The binder covers a mixed surface on an acyl-CoA thioesterase from a Gemmatimonadaceae bacterium: the face of a helix, the edge of a strand and the loops around them. It is a nanobody, numbered sequentially along its chain rather than by an antibody scheme. Every structure and outcome here comes from computation, with nothing measured at the bench.

Target sequence: MRYAETDQMGVVYHANYLVWCEIGRTDFIRELGTPYAELEKENIALAVVDAKLRFHGAARYDDLIRVTTSLKEVRSRMITFDYLIEHAETGSRFVSASTTLASINRDSKPVSLPADLRRKLENALT

Starting binder: QVQLVESGGGLAQAGGSLRLSCAASGRTFSDHIMAWFRQPPGKEREFVAAGSWSAIEPYYADSVKGRFTISRDNAKNTVYLQMNSLKPEDTAVYYCAALSVGRSVTIFRWAYWGQGTQVTVSS

Co-folded model of the target and the binder:
């Protein structure tokens, strides 16, 4: 499995790339006018149910990072984002990633995306 | 600007437990992703655990998953690392870190670091 192979060398461990993806998608959703606090008021969370990472080069923990987030797909209770993670100053490519998130309630049961958020996401496709 | 101070390090026996604390001060504690890193003797600093904004699941290095737990207390502006089932390989200086988000939220780095706290695990 690719995840275990990267944690021993002092380079960025694969879970850290997922932290950077989370920042990217959270900012994307906030810029649509739906901060995470509004989802919490409706007792809704977005949980990662699938993640794919393709490694192009190794980042180090003191690198300045740019993440570029793109919306790929929206369904009734799932959202898929794509990410490009690069060195912010040199443009060196580190990781291409994709995550699929499911809308869940406090009991971890799937629920539909809030209608307003889904509409904003659908309008942001392409 | 965030200032970070670690505490709770020390000597432990293999199989034992320690709880590290990281007191954070500055503008906005809740807006930062907080993490723990460690530097074993003679090795580069490595990732241990990070919190999550989603509140679903924190992130862990494979070597500590199931043994270490990151948590936070927003009332105290403190992040914790509960370390159970300690091994000699866990011996390191442990650092608390906070992610700095630049002018754009898509540009960032681990910019704020504490001084470190030594953890020594003997067999």
């Amino acid at each position: 499995m690719r995840y275990a192979e990267t944690d021993q060398m002092g380079v960025v461990y694969h879970a850290n790339y997922l932290v950077w993806c989370e920042i990217g998608r959270t900012d994307f959703i906030r810029e649509l006018g739906t901060p995470y606090a509004e989802l919490e008021k409706e007792n809704i969370a977005l949980a990662v149910v699938d993640a794919k990472l393709r490694f192009h080069g190794a980042a180090r923990y003191d690198d300045l990072i740019r993440v570029t987030t793109s919306l790929k797909e929206v369904r009734s209770r799932m959202i898929t984002f794509d990410y490009l993670i690069e060195h912010a100053e040199t443009g060196s490519r580190f990781v291409s990633a994709s995550t699929t998130l499911a809308s869940i309630n406090r009991d971890s049961k799937p629920v539909s995306l809030p209608a307003d958020l889904r509409r904003k996401l659908e309008n942001a496709l392409t | 600007q965030v200032q970070l101070v670690e505490s709770g390090g020390g000597l432990a026996q293999a199989g034992g437990s320690l709880r590290l604390s990281c007191a954070a001060s500055g503008r906005t504690f809740s807006d930062h992703i907080m993490a723990w890193f460690r530097q074993p003797p003679g090795k580069e600093r490595e990732f241990v655990a990070a919190g999550s904004w989603s509140a679903i699941e924190p992130y862990y290095a494979d070597s500590v998953k199931g043994r270490f737990t990151i948590s936070r207390d927003n009332a105290k502006n403190t992040v914790y690392l509960q370390m159970n089932s300690l091994k000699p390989e866990d011996t390191a200086v442990y650092y608390c870190a906070a992610l700095s988000v630049g002018r754009s939220v898509t540009i960032f780095r681990w910019a704020y670091w504490g001084q470190g706290t030594q953890v020594t695990v003997s067999s």

Each variant makes its replacements in the running best binder and is compared with it.

## Changes across CDR2 and CDR3

How do p.Ala55Phe, p.Val105Lys, p.Ile107Leu and p.Phe108Leu alter the interaction? Ala55 has no steady contact. On the target, Val105 touches Asp27, Ile107 touches Leu64 and Arg66, and Phe108 lies against Trp20, Ile23, Ile65 and Val67.

The predicted interaction is enhanced, and this becomes the running best. Phe55 reaches the target's Glu40 and Ala45, and Lys105 its Asp27 and like-charged Arg30. Leu107 retains the target's Arg66, and Leu108 a backbone hydrogen bond to its Ile65. New packing at 55 may help, but no replacement is tested alone.

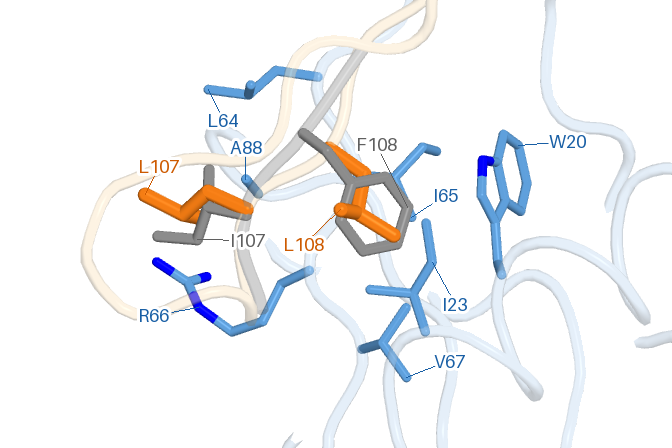
Binder replacements p.Phe108Leu and p.Ile107Leu near target Trp20, Ile23 and Arg66, with old side chains gray, new ones orange and target residues blue. The close-ups each come from a single predicted structure, whose polar contacts are dashed; some don't hold up in repeat predictions, and the text doesn't count them.

## Positions 102 and 106

Do p.Gly102Asp and p.Thr106Gly reduce affinity? In CDR3, Gly102 has no steady partner, while Thr106 bonds backbone to backbone with the target's Val67.

No, they raise predicted affinity, and both are kept. Asp102 finds no partner, and Gly106 preserves the bond. The binder's Arg103 takes over from Lys105 at the target's Asp27, forming a salt bridge, so the loop may be settling more favorably.

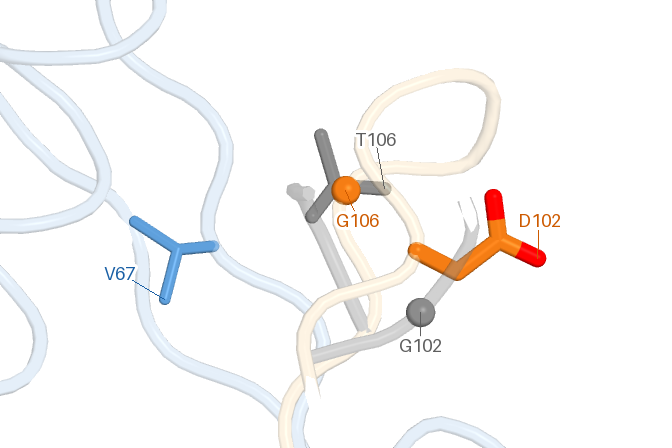
Replacements p.Thr106Gly and p.Gly102Asp, with target Val67.

## Positions 33 and 56

Would p.Ile33Pro and p.Ile56Gly make the binder better? Ile33 in CDR1 rests on the target's Ile23, and Ile56 in CDR2 on its Ala47.

Probably, yes: the prediction improves, and both carry forward. Pro33 still meets the target's Ile23, while Gly56 has no lasting contact. The binder's Ser54 gains a hydrogen bond to the target's Glu22, perhaps because the smaller residues let CDR2 seat differently.

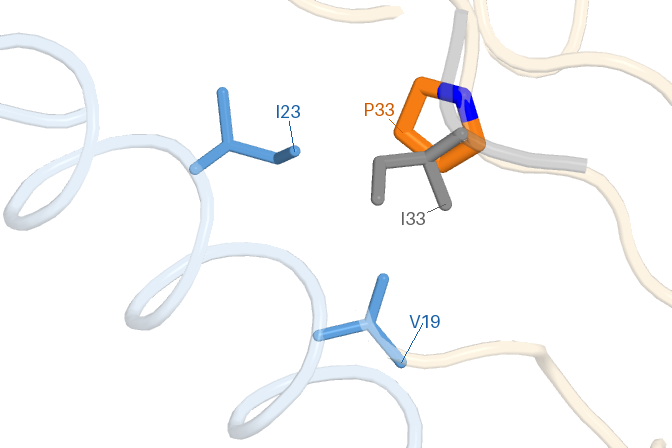
Replacement p.Ile33Pro, with target Val19 and Ile23.

## Positions 99 and 107

Does a variant with p.Leu99Ile and p.Leu107Met gain or lose affinity? These CDR3 leucines touch the target's Trp20 and Arg66, respectively.

Neither; predicted affinity is about conserved, and the running best stands. Ile99 meets the target's Ile23 instead, and Met107 spreads over its Leu64, Arg66 and Ala88. Touching more residues need not improve a design.

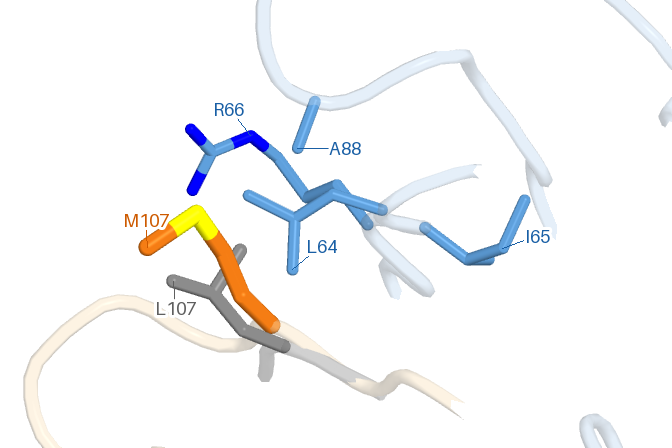
Replacement p.Leu107Met, with target Leu64, Arg66 and Ala88.

## Position 52

Is it true that p.Ser52Tyr would impair recognition? Ser52 in CDR2 hydrogen-bonds to the target's Glu22.

True, modelled recognition is impaired, and serine stays. Tyr52 lies against the target's Val19, and the bond to Glu22 disappears, as does one from the binder's Ser54. A bulky ring probably disrupts the small hydroxyl groups gathered around that carboxylate.

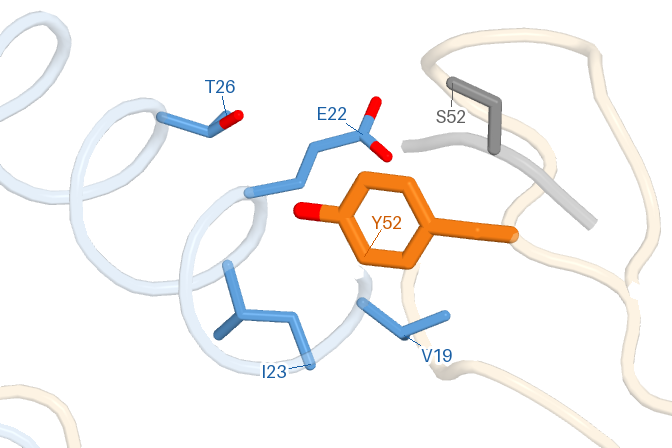
Replacement p.Ser52Tyr, with target Val19 and Glu22.

## Position 106

What does p.Gly106Pro do to the interaction? Gly106 shares a backbone hydrogen bond with the target's Val67.

It leaves the predicted interaction about unaltered, so glycine remains. Proline, which has no amide hydrogen, loses the bond and only grazes the target's strand. That bond may be dispensable, or proline's rigidity may compensate.

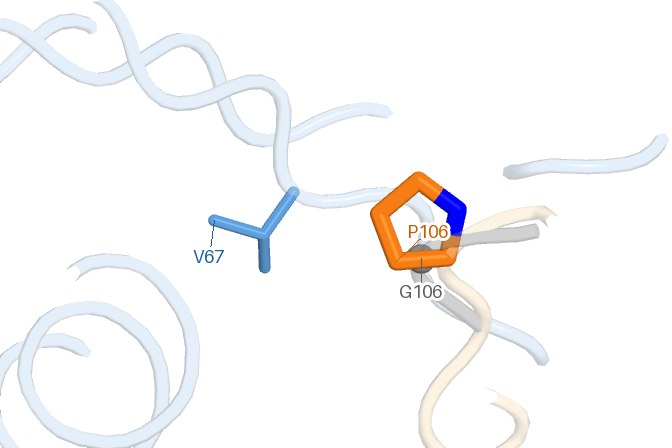
Replacement p.Gly106Pro, with target Val67.

## Position 59

Does p.Tyr59Met reduce affinity? Tyr59 in CDR2 covers the target's Leu18, Val19 and Glu22, and hydrogen-bonds to that glutamate.

Yes, it reduces predicted affinity, and is dropped. Met59 keeps the target's Leu18 and Val19 but loses Glu22. Nonpolar packing alone seems a poor substitute for a ring that also presents a hydroxyl.

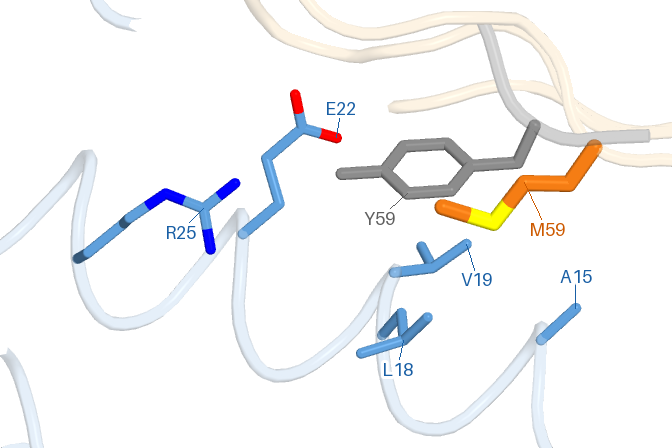
Replacement p.Tyr59Met, with target Leu18, Val19 and Glu22.

## Position 99

Would p.Leu99Phe improve the binder? Leu99 sits against Trp20 on the target's helix.

Probably not; the prediction looks far worse, and leucine stays. Phe99 touches the target's Val19, Trp20 and Ile23, so lost contact is not the explanation. A rigid ring may crowd a space that accommodates aliphatic chains.

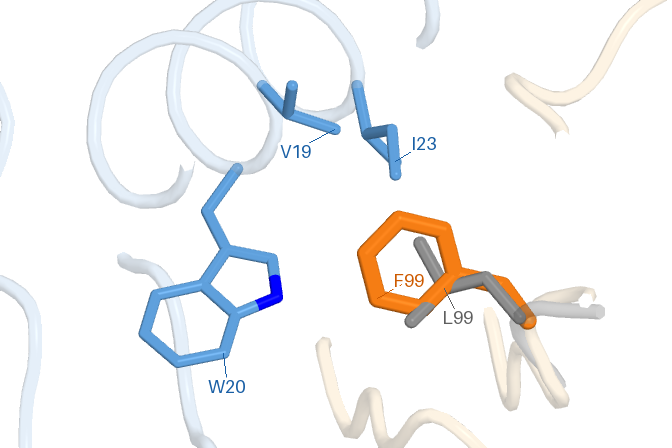
Replacement p.Leu99Phe, with target Val19, Trp20 and Ile23.

## Position 108

Is affinity gained or lost with p.Leu108Tyr? Leu108 in CDR3 nestles among the target's Trp20, Ile23 and Val67, with a backbone bond to its Ile65.

The variant gains predicted affinity and becomes the running best. Tyr108 has the same partners, so these alone do not explain the gain. Its larger ring may fill the hydrophobic space between helix and strand more fully.

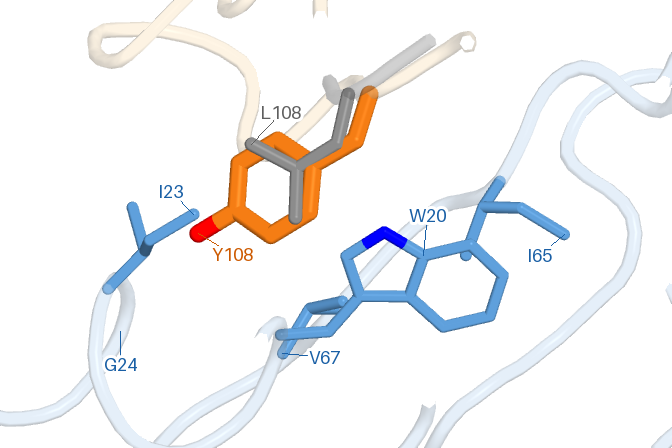
Replacement p.Leu108Tyr, with target Trp20, Ile23, Ile65 and Val67.

## Positions 106 and 107

Would p.Gly106Leu with p.Leu107Pro impair recognition? Gly106 bonds to the backbone of the target's Val67, and Leu107 leans on its Arg66.

Yes, predicted recognition is greatly impaired, and neither is kept. Leu106 has no steady contact, and Pro107 trades the target's Arg66 for Leu64 and Ala88. The binder's Arg103 also stops packing against the target's Asp27. Proline may distort this stretch of CDR3, although its effect is not isolated.

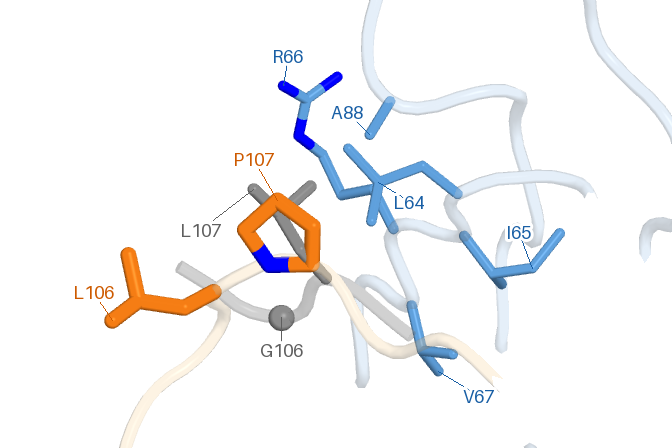
Replacements p.Leu107Pro and p.Gly106Leu, with target Leu64, Arg66, Val67 and Ala88.

## Positions 55 and 59

How do p.Phe55Val and p.Tyr59Trp change the interaction? Phe55 lies on the target's Tyr36 and Glu40, while Tyr59 spans its Leu18, Val19 and Glu22.

The computed interaction is sharply diminished, and the pair is discarded. Val55 retains only the target's Glu40. Trp59 covers the target's Ala15, Leu18 and Val19 without bonding to Glu22. Either the lost aromatic packing or the lost bond could be responsible.

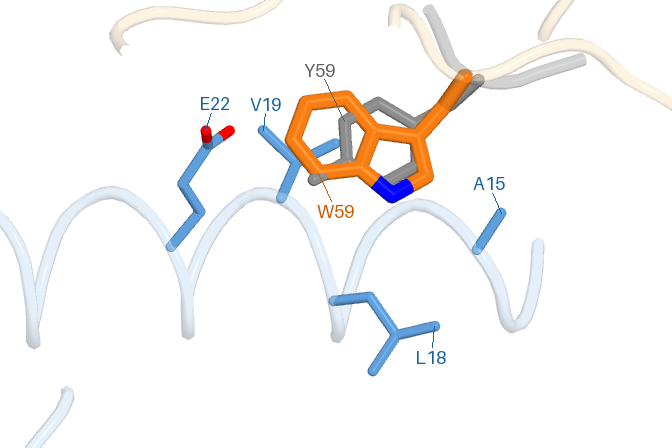
Replacement p.Tyr59Trp, with target Ala15, Leu18, Val19 and Glu22.

## Positions 52, 55, 106 and 108

Do p.Ser52Ala, p.Phe55Gly, p.Gly106Ile and p.Tyr108Leu lower affinity? On the target, Ser52 bonds to Glu22, Phe55 touches Tyr36 and Glu40, Gly106 bonds to Val67, and Tyr108 sits among Trp20, Ile23 and Val67.

Yes, predicted affinity falls, and none is kept. Ala52 and Gly55 merely brush the target's Glu22. Ile106 adds packing on the target's Asp27 and Val67, while Leu108 loses Val67. Giving up a hydroxyl and two rings plausibly outweighs the addition.

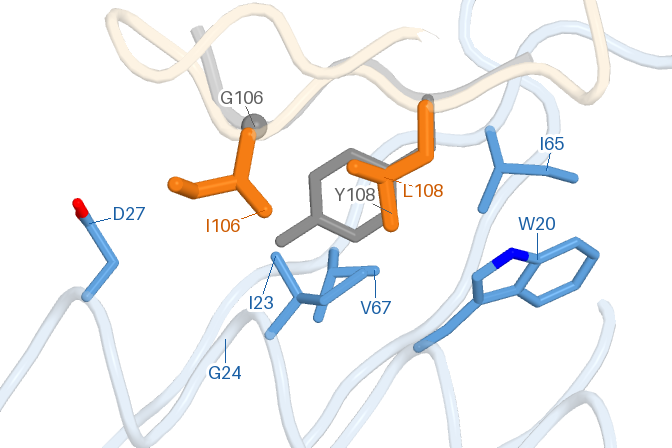
Replacements p.Tyr108Leu and p.Gly106Ile, with target Trp20, Ile23, Asp27 and Val67.

## Another pairing at 55 and 59

Would p.Phe55Trp and p.Tyr59Ile make a better binder? Phe55 contacts the target's Tyr36 and Glu40, and Tyr59 its Leu18, Val19 and Glu22.

Probably not; the model looks far worse, so the running best holds. Trp55 reaches the target's Thr26, Ile29, Tyr36, Leu39 and Leu46, but Ile59 and the binder's Trp53 backbone both lose bonds to the target's Glu22. The salt bridge from framework Glu44 to the target's Arg60 also goes. Broader hydrophobic contact apparently cannot offset these losses.

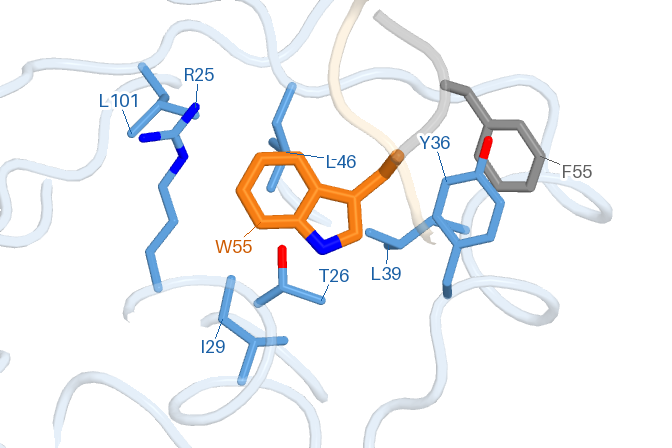
Replacement p.Phe55Trp, with target Thr26, Ile29, Tyr36, Leu39 and Leu46.

## Positions 33 and 107

Does affinity rise or fall with p.Pro33Thr and p.Leu107Ile? Pro33 rests on the target's Ile23, and Leu107 on its Arg66.

Predicted affinity falls, and both are dropped. Thr33 only skims the target's Val19 and Ile23, and Ile107 leaves its Arg66 for Leu64 and Ala88. The binder's Ser54 loses a bond to the target's Glu22, which suggests that the disturbance spreads into CDR2.

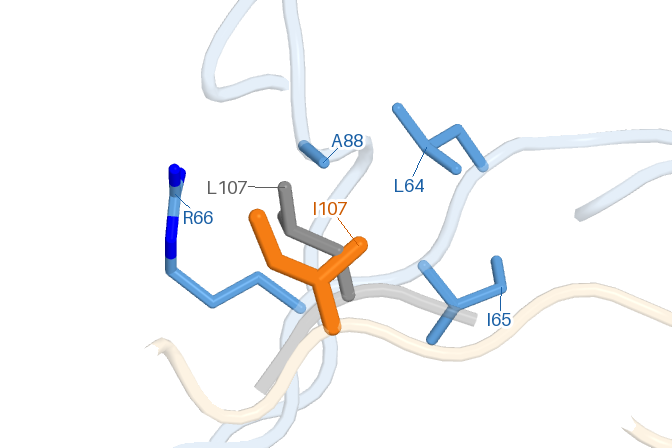
Replacement p.Leu107Ile, with target Leu64, Arg66 and Ala88.

## Positions 59 and 107

Is it true that p.Tyr59Ser and p.Leu107Phe would harm recognition? Tyr59 packs along the target's helix and bonds to its Glu22, while Leu107 touches its Arg66.

True, modelled recognition suffers, and neither is adopted. Phe107 covers the target's Leu64, Arg66 and Ala88, but Ser59 hardly reaches its Ala15 and Val19. Serine's hydroxyl is probably too close to the backbone to stand in for tyrosine's.

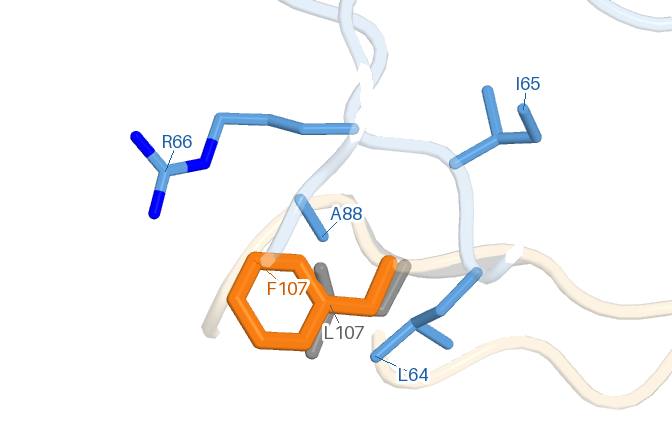
Replacement p.Leu107Phe, with target Leu64, Arg66 and Ala88.

## Position 29 with CDR3

How do p.Phe29Ile, p.Gly106Ile, p.Tyr108Leu and p.Trp110Tyr affect the interaction? Phe29 in CDR1 has no steady partner. On the target, Gly106 bonds to Val67, Tyr108 lies between helix and strand, and Trp110 bonds to Asn16.

The predicted interaction is diminished, and the variant is set aside. Ile29 remains without a partner, the hydrogen bonds survive, and Tyr110 adds packing on the target's Asn16 and Tyr61. Ile106 meets the target's Asp27, against which the binder's Arg103 no longer packs. Undoing the favorable tyrosine at 108 likely contributes.

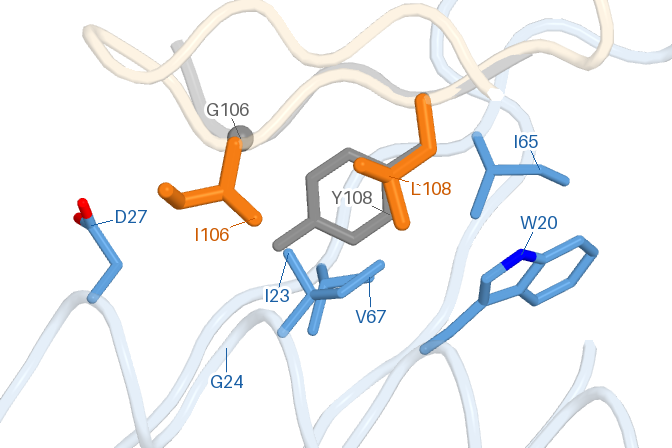
Replacements p.Tyr108Leu and p.Gly106Ile, with target Trp20, Ile23, Asp27 and Val67.

## Changes in all three loops

Do p.Pro33His, p.Ser54Asn, p.Phe55Leu and p.Leu99Val reduce affinity? On the target, Pro33 touches Ile23, Ser54 bonds to Glu22, Phe55 meets Tyr36 and Glu40, and Leu99 touches Trp20.

No, predicted affinity stays about as it is, and so does the choice of running best. The binder shifts position: His33 meets the target's Glu22 and Ile23, Leu55 its Glu40 and Ala45, and Val99 its Trp20 and Ile23. Asn54 keeps only the backbone bond to the target's Glu22. Gains and losses may cancel in the new pose.

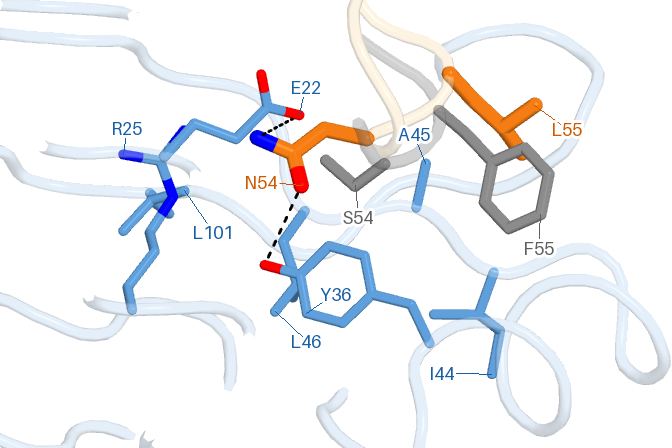
Replacements p.Ser54Asn and p.Phe55Leu near target Glu22, Tyr36 and Ala45, with the old binder laid onto the new pose.

## Positions 99 and 106

Would p.Leu99Met and p.Gly106Leu make the binder better? Leu99 touches the target's Trp20, and Gly106 bonds to its Val67.

Probably not; the prediction looks about unchanged, and neither is kept. Met99 and Leu106 preserve both contacts. Leucine is tolerated at 106 here, which points toward Pro107, or that combination, as the trouble in the earlier pairing.

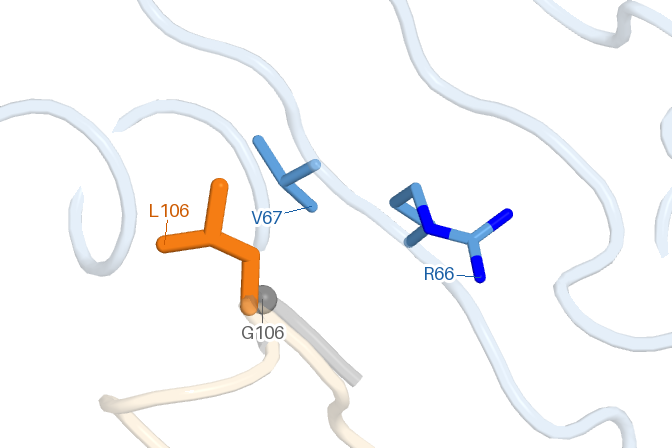
Replacement p.Gly106Leu, with target Arg66 and Val67.

## What the target asks of a binder

The overall best is the variant that introduces Tyr108. It also carries Pro33, Phe55, Gly56, Asp102, Lys105, Gly106 and Leu107, and is predicted to be far better than the start, with a confidently modelled interface.

Its sequence: QVQLVESGGGLAQAGGSLRLSCAASGRTFSDHPMAWFRQPPGKEREFVAAGSWSFGEPYYADSVKGRFTISRDNAKNTVYLQMNSLKPEDTAVYYCAALSVDRSKGLYRWAYWGQGTQVTVSS

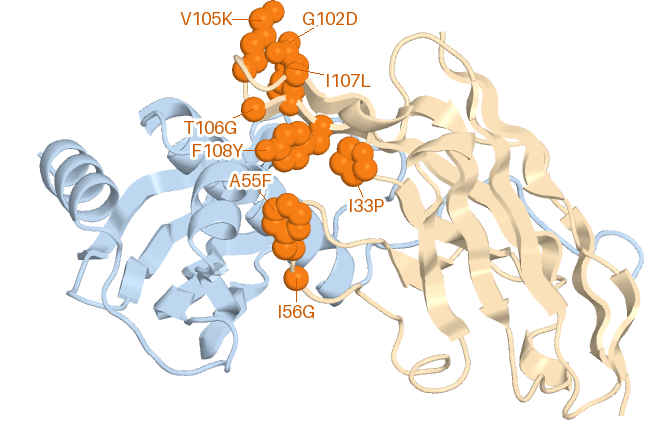
The whole final complex, with the target pale blue, the binder pale orange and side chains that differ from the start as orange spheres.

The predictions favor hydrogen bonds around the target's Glu22, supplied by the binder's Ser52, Ser54, Tyr59 and Trp53 backbone. They favor tyrosine over leucine at binder position 108, among the target's Trp20, Ile23 and Val67, and an aliphatic chain at 99. Binder Pro33 and Phe55 suit their sites, though neither is tested alone, and positions 106 and 107 allow some variety. Around this core, the binder's Arg103 and Glu44 form salt bridges with the target's Asp27 and Arg60.

The predictions argue against a bulky ring at binder position 52 or 99, against replacing Tyr59 and, less certainly, against proline at 107. Above all, they disfavor buying extra hydrophobic contact at the expense of the bonds to the target's Glu22.